# Design review: a minibinder against a bacterial DUF4442 domain-containing protein

The target was a DUF4442 domain-containing protein from Bacteria, and the binder was an 83-residue minibinder. Structures and outcomes alike were computed from interface scoring and never tested by experiment.

Target sequence: MKQVLWKKTLLLWFFAWRKIPVIFFIHPRVLELNANRCEILIPFRNRVKNHVRSMYFGALAVGADLAGGLIAMEAIARSRKKVNLLFKDIQGDFLRRVEGDAVFSCEDGPLIQEMLAETLANGQRVNNPVTILVKTPKISGDDIVARFVLTLSLKTINGKKSNRLERL

Starting design: DEIYKVNHDNVLIFYDKKKDEYVIMAVVVDKDDEPLGLIIIPAKGKKQYKKALKKYKKFLNKYIKKYKDDPELVKEIEEMLKV

A model of the two together, with the target as the first chain:
């Protein structure tokens, strides 16, 4: 299994500790994060288990949200532009119970960069599905145990908002 | 909003100048990247930040003592002390 990127993980934990405490409570680790892909590890600990000792659906949703969302957040940060980011919906297929450390991967970085370029060029809201695959490497190797599709939505914050802040 | 860069990936020191607040966040990990300990110390103002640094150093010294027979881990923790 890949080494934990502790600097990126601490940055994620600090953001979560301040803004989204449920994410901090889960202690997700960043295994990979670049322009093309992201991998998030959620350790299989009691805090994320349900009553039948598999990973709670809410923790799986957090893992999927992070795998897609961190790529988008980094792309927006690199652009130095103000862009609103949200997920409009989430769909999940649970193929096997998640009974071990779970790795969430998203490889839609190129699509996300195209979405960012589009909203920056035309000012319109851009929506596309991003896919997150879930594996439990220590239990089932490369088998996909769950699949999530989230609708990523990006919209540039127009110069009107920036001008209003400057006038104030 | 500033993140003070420390020359170790397992330590963050953040300063929010609007609130005059500091946060020290650090994780001690073993060779397998398993957390052995986590500390988060918020501090309001410079006086409390100096106290937070002392608490942080006490926290790390406990791990140096506990893991004295693991020289690679002790070396990493000693680098974390250089804040």
């Amino acid at each position: 299994m890949k080494q934990v990127l502790w600097k990126k993980t601490l940055l994620l934990w600090f953001f979560a500790w301040r803004k989204i405490p449920v994410i901090f409570f889960i202690h997700p680790r960043v295994l990979e994060l670049n322009a093309n892909r992201c991998e998030i590890l959620i350790p299989f600990r009691n805090r994320v288990k349900n009553h039948v000792r598999s990973m709670y659906f809410g923790a799986l949703a957090v893992g999927a949200d992070l795998a897609g969302g961190l790529i988008a957040m980094e792309a927006i940060a690199r652009s130095r532009k103000k862009v609103n980011l949200l997920f409009k919906d989430i769909q999940g297929d649970f193929l096997r119970r998640v009974e071990g450390d779970a790795v969430f991967s998203c490889e839609d970085g190129p699509l996300i960069q195209e979405m960012l370029a589009e909203t920056l060029a035309n000012g319109q809201r851009v929506n596309n599905p991003v896919t997150i695959l879930v594996k439990t490497p220590k239990i089932s190797g490369d088998d996909i145990v769950a699949r999530f599709v989230l609708t990523l939505s990006l919209k540039t914050i127009n110069g009107k908002k920036s001008n209003r802040l400057e006038r104030l | 909003d500033e993140i003070y860069k420390v020359n170790h990936d397992n330590v963050l020191i953040f300063y929010d100048k609007k609130k005059d607040e500091y946060v020290i966040m650090a994780v001690v990990v073993d060779k397998d990247d398993e957390p052995l300990g986590l500390i988060i110390i918020p501090a309001k103002g410079k006086k409390q930040y100096k106290k937070a640094l002392k608490k942080y150093k006490k926290f790390l010294n406990k791990y140096i003592k506990k893991y004295k027979d693991d020289p690679e881990l002790v070396k990493e923790i000693e680098e974390m002390l250089k804040v």

The starting design laid its strands across greasy, aromatic helices of the target. Binder Leu12, Phe14, Val23, Met25, Val27, Val29, Leu38 and Ile40 covered a surface built from target Trp6, Leu10, Leu11, Trp13, Phe14, Trp17 and Phe24. Loops worked the rim: Asp9 lay on target Lys7, Asn10 on Trp6, and Pro35 on Arg29. Asp33 hydrogen-bonded through its side chain to the backbone of target Val4 and to Trp6, while Glu34 formed a salt bridge with Arg45. Each trial below changed the parent sequence, meaning the best design so far.

## Trial 1: D33F/E34D/I40F

These swaps touched two loop residues and one in strand 4. Asp33 held target Val4 and Trp6, Glu34 paired with Arg45, and Ile40 sat against Trp17 and Phe24.

The binder with D33F/E34D/I40F should, by prediction, bind the target far less avidly than the parent sequence, which was kept. The model gave no trustworthy placement, so the new contacts are unknown. Phe33 cannot replace the hydrogen bonds of Asp33, which may have contributed, but the three swaps cannot be separated.

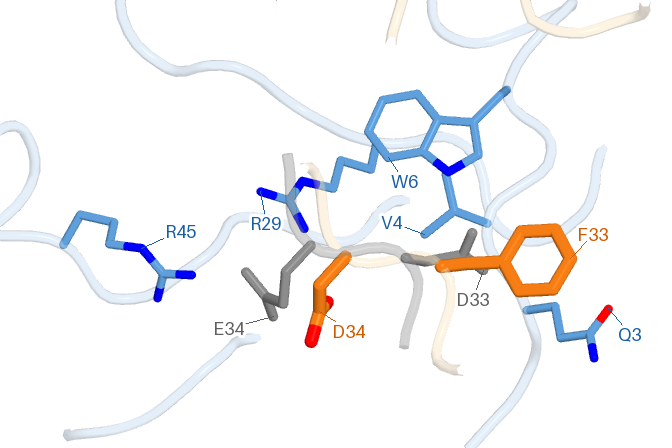
Close-up of D33F and E34D near target Val4, Trp6 and Arg45, with the old side chains gray, the new ones orange and the target's residues blue. In every panel, a dashed line is a polar contact in that particular model; a bond that most other predictions lack is treated as absent in the text.

## Trial 2: L12H

Leu12, in strand 2, packed against target Leu10, Leu11 and Phe14, an entirely nonpolar patch.

In comparison to the parent sequence, the binder carrying L12H showed a large predicted loss of affinity for the target, so the swap was dropped. No reliable pose came back. Histidine is more polar than leucine, which probably suited this greasy patch poorly.

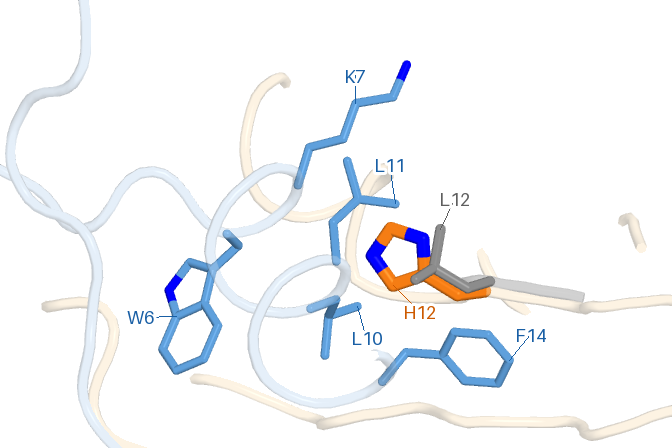
L12H beside target Leu10, Leu11 and Phe14, laid onto the earlier design's pose.

## Trial 3: D9E/L12V/E34M

Asp9 lay on target Lys7, Leu12 filled the Leu10, Leu11 and Phe14 patch, and Glu34 held its salt bridge with Arg45.

The predicted binding outlook for D9E/L12V/E34M was strongly negative, and the parent sequence stood. The binder could not be placed with confidence. Met34 has no charge to offer Arg45, and Val12 is smaller than leucine; either may have mattered, but the trial cannot say which.

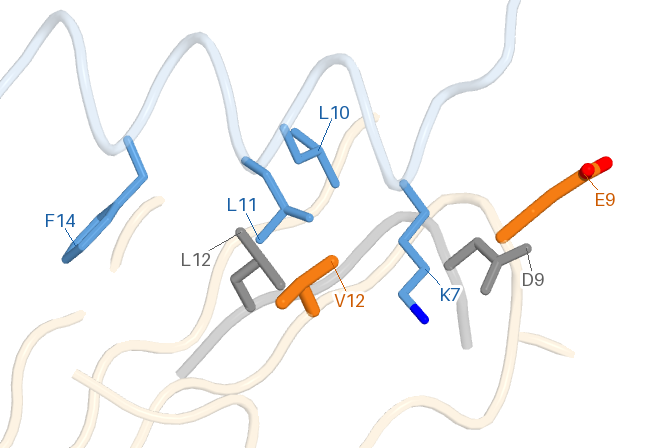
L12V and D9E near target Lys7, Leu10, Leu11 and Phe14.

## Trial 4: D33W

This swap tested position 33 alone. Asp33 packed on target Val4 and hydrogen-bonded to that residue's backbone and to Trp6.

Binding to the target after D33W was predicted to be greatly reduced, tentatively, and the swap was not carried forward. The modelled pose was too uncertain to read. Tryptophan is far bulkier than aspartate and carries no negative charge, so it likely could not do the same job.

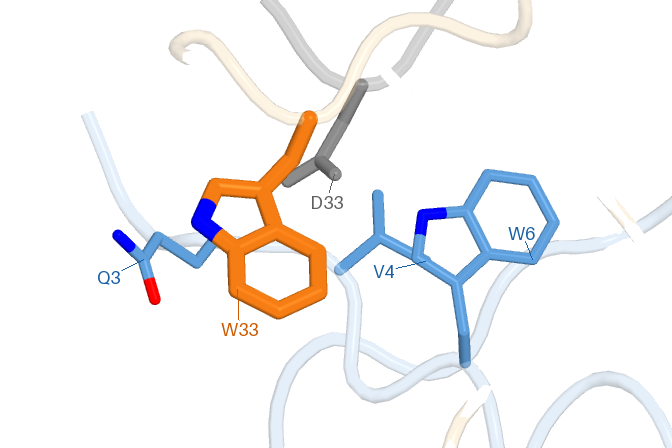
D33W beside target Gln3, Val4 and Trp6.

## Trial 5: V23M

Val23, in strand 3, packed between target Phe14 and Trp17.

The binder with V23M was predicted to bind the target far less avidly than the parent sequence, which remained in place. Again no dependable pose emerged. Methionine is also nonpolar, so polarity is not the issue; its longer side chain may have been too large for the space valine filled.

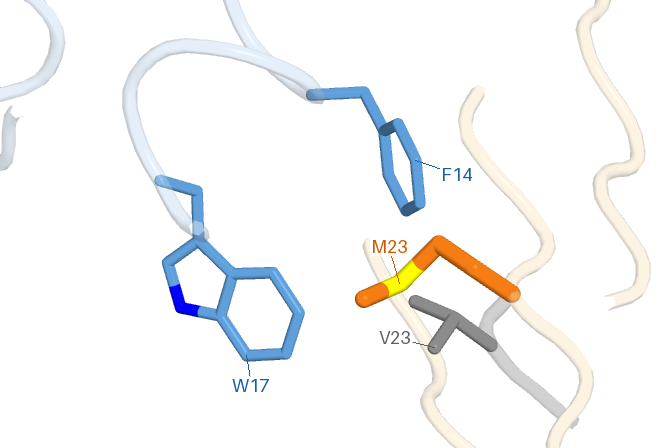
V23M beside target Phe14 and Trp17.

## Trial 6: D33L

Position 33 was changed alone again, this time to a mid-sized nonpolar residue. The aspartate it replaced had the same contacts with target Val4 and Trp6 as before.

In comparison to the parent sequence, the binder carrying D33L showed a large predicted loss of affinity for the target, and was set aside. Its contacts could not be resolved. Leucine cannot form the side-chain hydrogen bonds of Asp33, the likeliest reason.

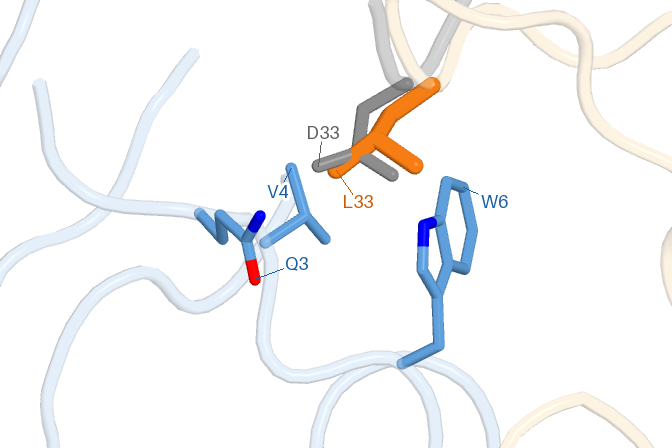
D33L beside target Gln3, Val4 and Trp6.

## Trial 7: E2I/N10Q/F14W

Glu2, in strand 1, had no lasting contact with the target. Asn10 packed on target Trp6, and binder Phe14 on target Phe14.

The predicted binding outlook for E2I/N10Q/F14W was positive, a plain gain, and this triple became the parent sequence. Gln10 still lay on Trp6, Trp14 still met target Phe14, and Ile2 made no steady contact. The contacts therefore do not explain the gain, nor show which swap earned it.

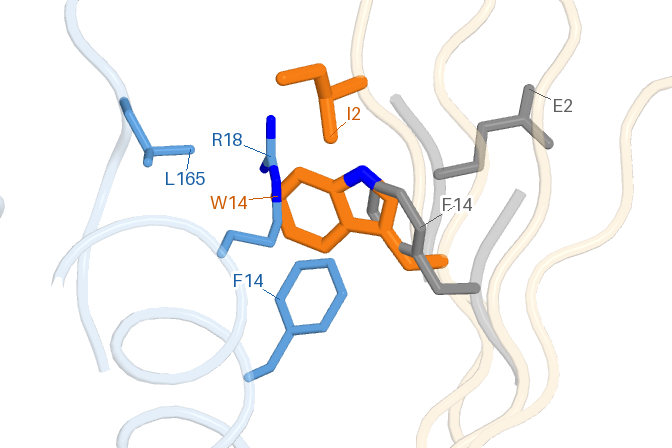
F14W and E2I near target Phe14, Arg18 and Leu165.

## Trial 8: D9W

In the new parent sequence, Asp9 packed on target Lys7 and shared a backbone-to-backbone hydrogen bond with it.

Binding to the target after D9W was predicted to be reduced, tentatively, so the parent sequence was retained. Trp9 moved onto target Trp6, the contacts with Lys7 disappeared, and Gln10 lost its own packing on Trp6. The large new ring seems to have displaced a neighbor rather than added to the interface.

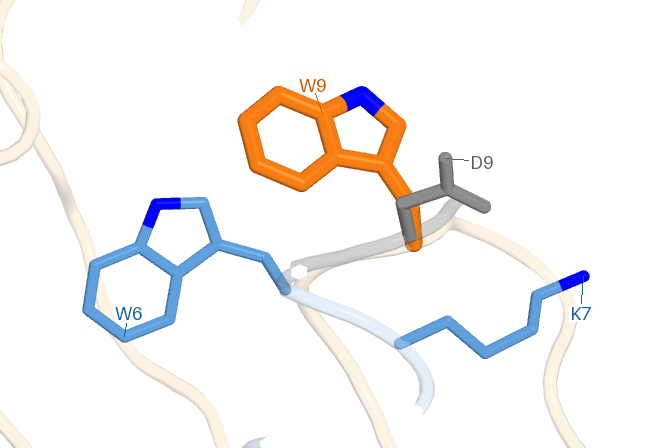
D9W beside target Trp6 and Lys7.

## Trial 9: L12M/V27S/V29A

Three residues facing the helices changed together. Leu12 packed on target Leu10, Leu11 and Phe14, Val27 on Trp6 and Leu10, and Val29 on Trp6.

The binder with L12M/V27S/V29A should, on the computed evidence, bind the target far less avidly than the parent sequence, which was unchanged. No believable pose was returned. Serine is polar and alanine small, so greasy cover over Trp6 was probably lost, though the blame cannot be divided.

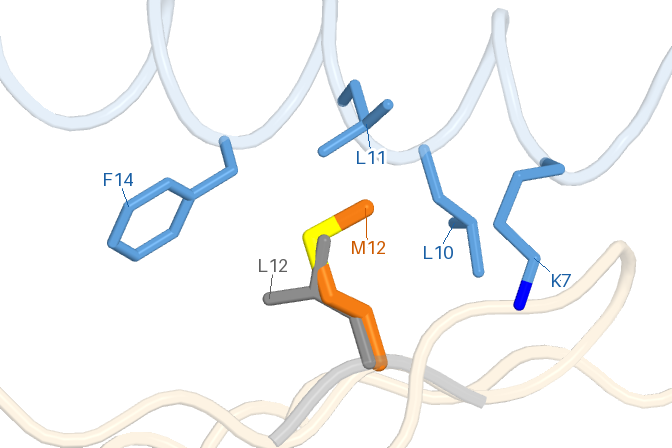
L12M near target Lys7, Leu10, Leu11 and Phe14, laid onto the earlier design's pose.

## Trial 10: M25L/V27L/P35Y

Met25 reached target Leu10, Trp13 and Phe14, Val27 covered Trp6 and Leu10, and Pro35 rested on Arg29.

In comparison to the parent sequence, the binder carrying M25L/V27L/P35Y showed a large predicted loss of affinity for the target and went no further. Its placement was unreliable. Both strand swaps stayed nonpolar, so a change of shape or size is the likelier problem, but none can be singled out.

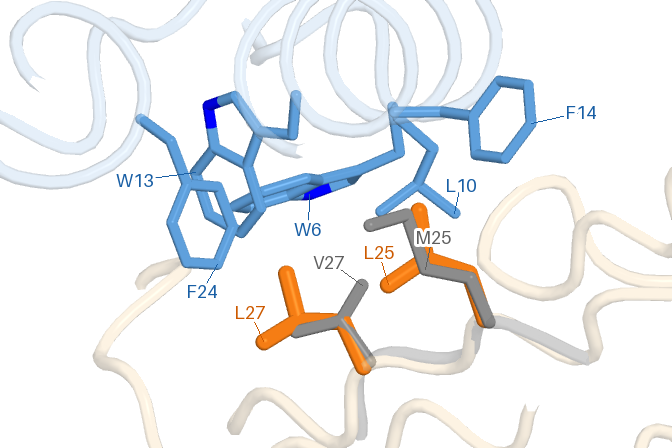
M25L and V27L near target Trp6, Leu10, Trp13 and Phe14.

## Trial 11: W14F

This swap returned position 14 to its original phenylalanine while keeping Ile2 and Gln10. Trp14 had packed on target Phe14.

The predicted binding outlook for W14F was positive, again a plain gain, and the result became the parent sequence. Binder Phe14 touched target Leu11 as well as Phe14, and Ile2 now packed on Phe14 and Arg18. Asp1 also came near Glu166, an unfavorable pairing of like charges. The smaller ring probably let the strands sit closer.

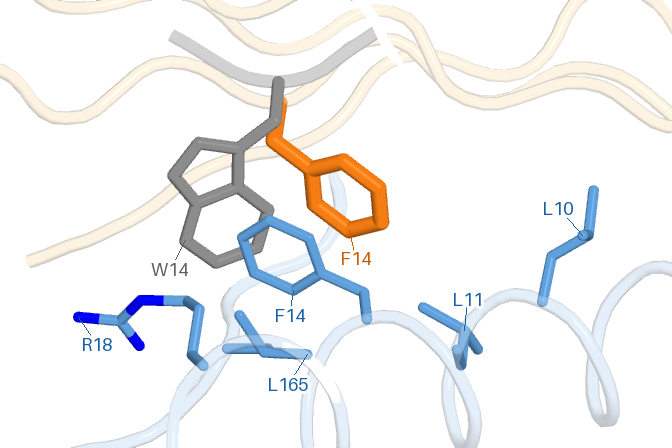
W14F near target Leu11, Phe14 and Arg18.

## Trial 12: M25F/V27A/D33E

Met25 packed on target Leu10, Trp13 and Phe14, Val27 on Trp6 and Leu10, and Asp33 kept its hydrogen bonds to Val4 and Trp6.

Binding to the target after M25F/V27A/D33E was predicted to be greatly reduced, tentatively, and the parent sequence held. The model did not settle on a pose. Ala27 offers less nonpolar surface, and Glu33 keeps the charge on a longer side chain; either could have hurt.

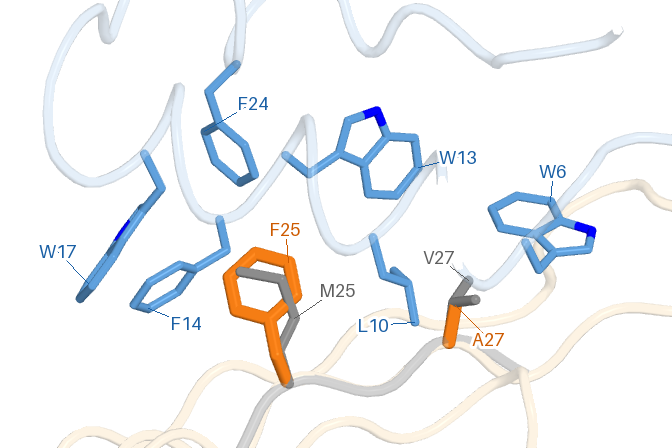
M25F and V27A near target Trp6, Leu10, Trp13 and Phe14.

## Trial 13: P35L

Pro35, in a loop at the rim, packed on target Arg29.

The binder with P35L should, by prediction, bind the target far more avidly than the parent sequence, and it took over that role. Leu35 itself made only faint contact with target His27 and Arg29. Elsewhere, Val27 gained packing on Trp13, Asp33 gained packing on Trp6, and Asp1 no longer crowded Glu166. These shifts may have helped, but they do not fully explain so large a gain.

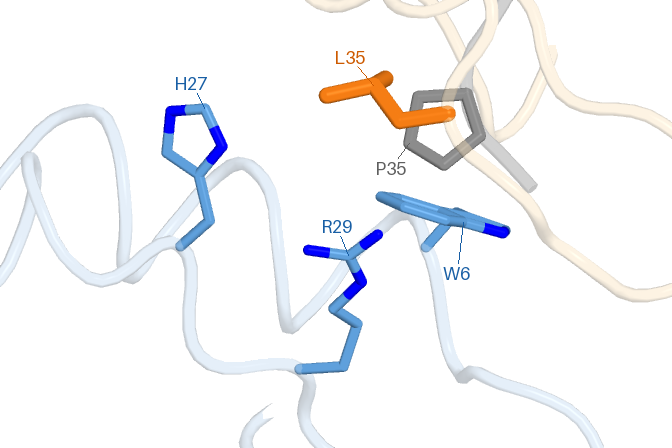
P35L near target Trp6, His27 and Arg29.

## Trial 14: M25I/V29I/E34A

Met25 covered target Leu10, Trp13 and Phe14, Val29 packed on Trp6, and Glu34 held the salt bridge with Arg45.

In comparison to the parent sequence, the binder carrying M25I/V29I/E34A showed a large predicted loss of affinity for the target and was not kept. Ile25 lost Phe14, Ile29 stayed on Trp6, and Ala34 had no steady contact. Gln10 and Asp33 stopped packing on Trp6, and Lys19 came near Arg18, like charge to like. The missing salt bridge probably contributed, in a share that cannot be isolated.

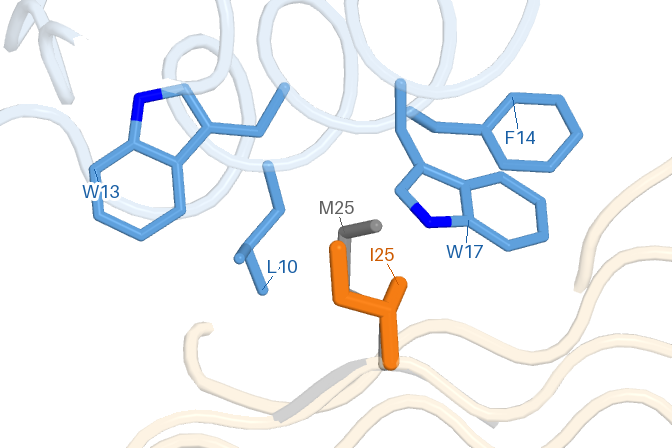
M25I near target Leu10, Trp13, Phe14 and Trp17.

## Trial 15: I40L

Ile40, in strand 4, packed on target Trp17 and Phe24.

The predicted binding outlook for I40L was negative, a plain loss, so isoleucine stayed. Leu40 kept Trp17 but lost Phe24. The two side chains are equally greasy and differ only in branching, so shape is the likely reason.

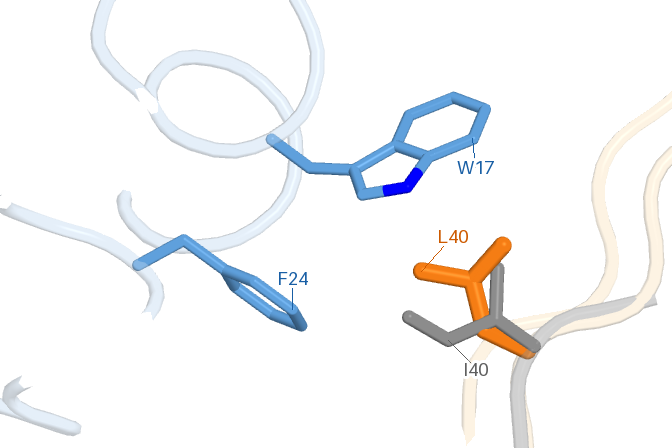
I40L beside target Trp17 and Phe24.

## Trial 16: L12T

Leu12 packed on target Leu10 and Leu11 in the current parent sequence.

Binding to the target after L12T was predicted to be reduced, tentatively, and the swap was rejected. Thr12 only grazed Leu10, and Lys19 drew near the like-charged Arg18. Threonine is smaller and more polar than leucine, so it probably covered the patch poorly.

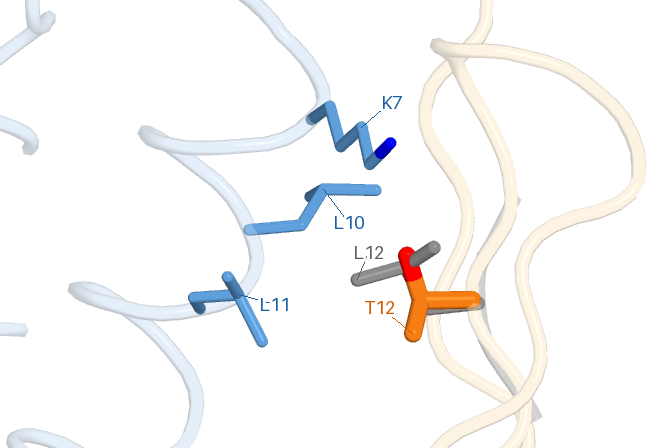
L12T near target Lys7, Leu10 and Leu11.

## Trial 17: V29I

Val29, in strand 3, packed on target Trp6, a residue it shared with Gln10 and Asp33.

The binder with V29I was predicted to bind the target less avidly than the parent sequence, which was left as it was. Ile29 still packed on Trp6, but Gln10 and Asp33 no longer did. The slightly larger side chain may have crowded its neighbors off the ring.

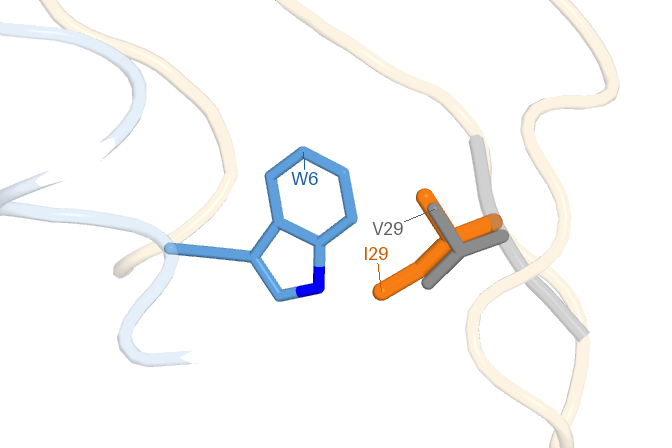
V29I beside target Trp6.

## The best design

The overall best was the design from trial 13, which differs from the start by E2I, N10Q and P35L. Its predicted gain over the starting design was large.

Final design: DIIYKVNHDQVLIFYDKKKDEYVIMAVVVDKDDELLGLIIIPAKGKKQYKKALKKYKKFLNKYIKKYKDDPELVKEIEEMLKV

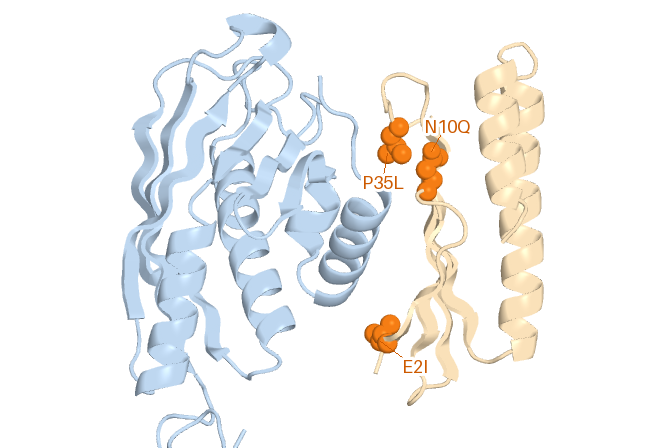
The whole final complex, with the target pale blue, the binder pale orange and the side chains that differ from the start shown as orange spheres.

## What this target wants from a binder

The predictions favor a snug, nonpolar sheet over the target's aromatic helices, with a few polar anchors at the rim. Whether any of these designs really binds is unknown.

Position 12 wants leucine: histidine and threonine each lost ground alone, while valine and methionine failed only in groups. Position 23 favors valine over methionine, position 29 valine over isoleucine, and position 40 isoleucine over leucine. Small changes in shape mattered even where polarity did not. Met25 and Val27 look worth keeping, but they were only ever changed in company. At position 14, phenylalanine was favored over tryptophan once Ile2 and Gln10 were present.

Asp33 is the clearest polar anchor. Tryptophan and leucine each failed there alone, and glutamate remains unresolved because it came with other swaps. Glu34 should probably stay to pair with target Arg45, though it too was never tested alone. Asp9 is favored over tryptophan beside Lys7.

Leucine is strongly favored over proline at position 35, for reasons the contacts only partly show. Ile2 and Gln10 belong to the best design, but their separate worth is unknown.

The things to avoid are polar or undersized residues against Leu10 and Leu11, bulk that pushes neighbors off Trp6, and positive charge drifting toward Arg18.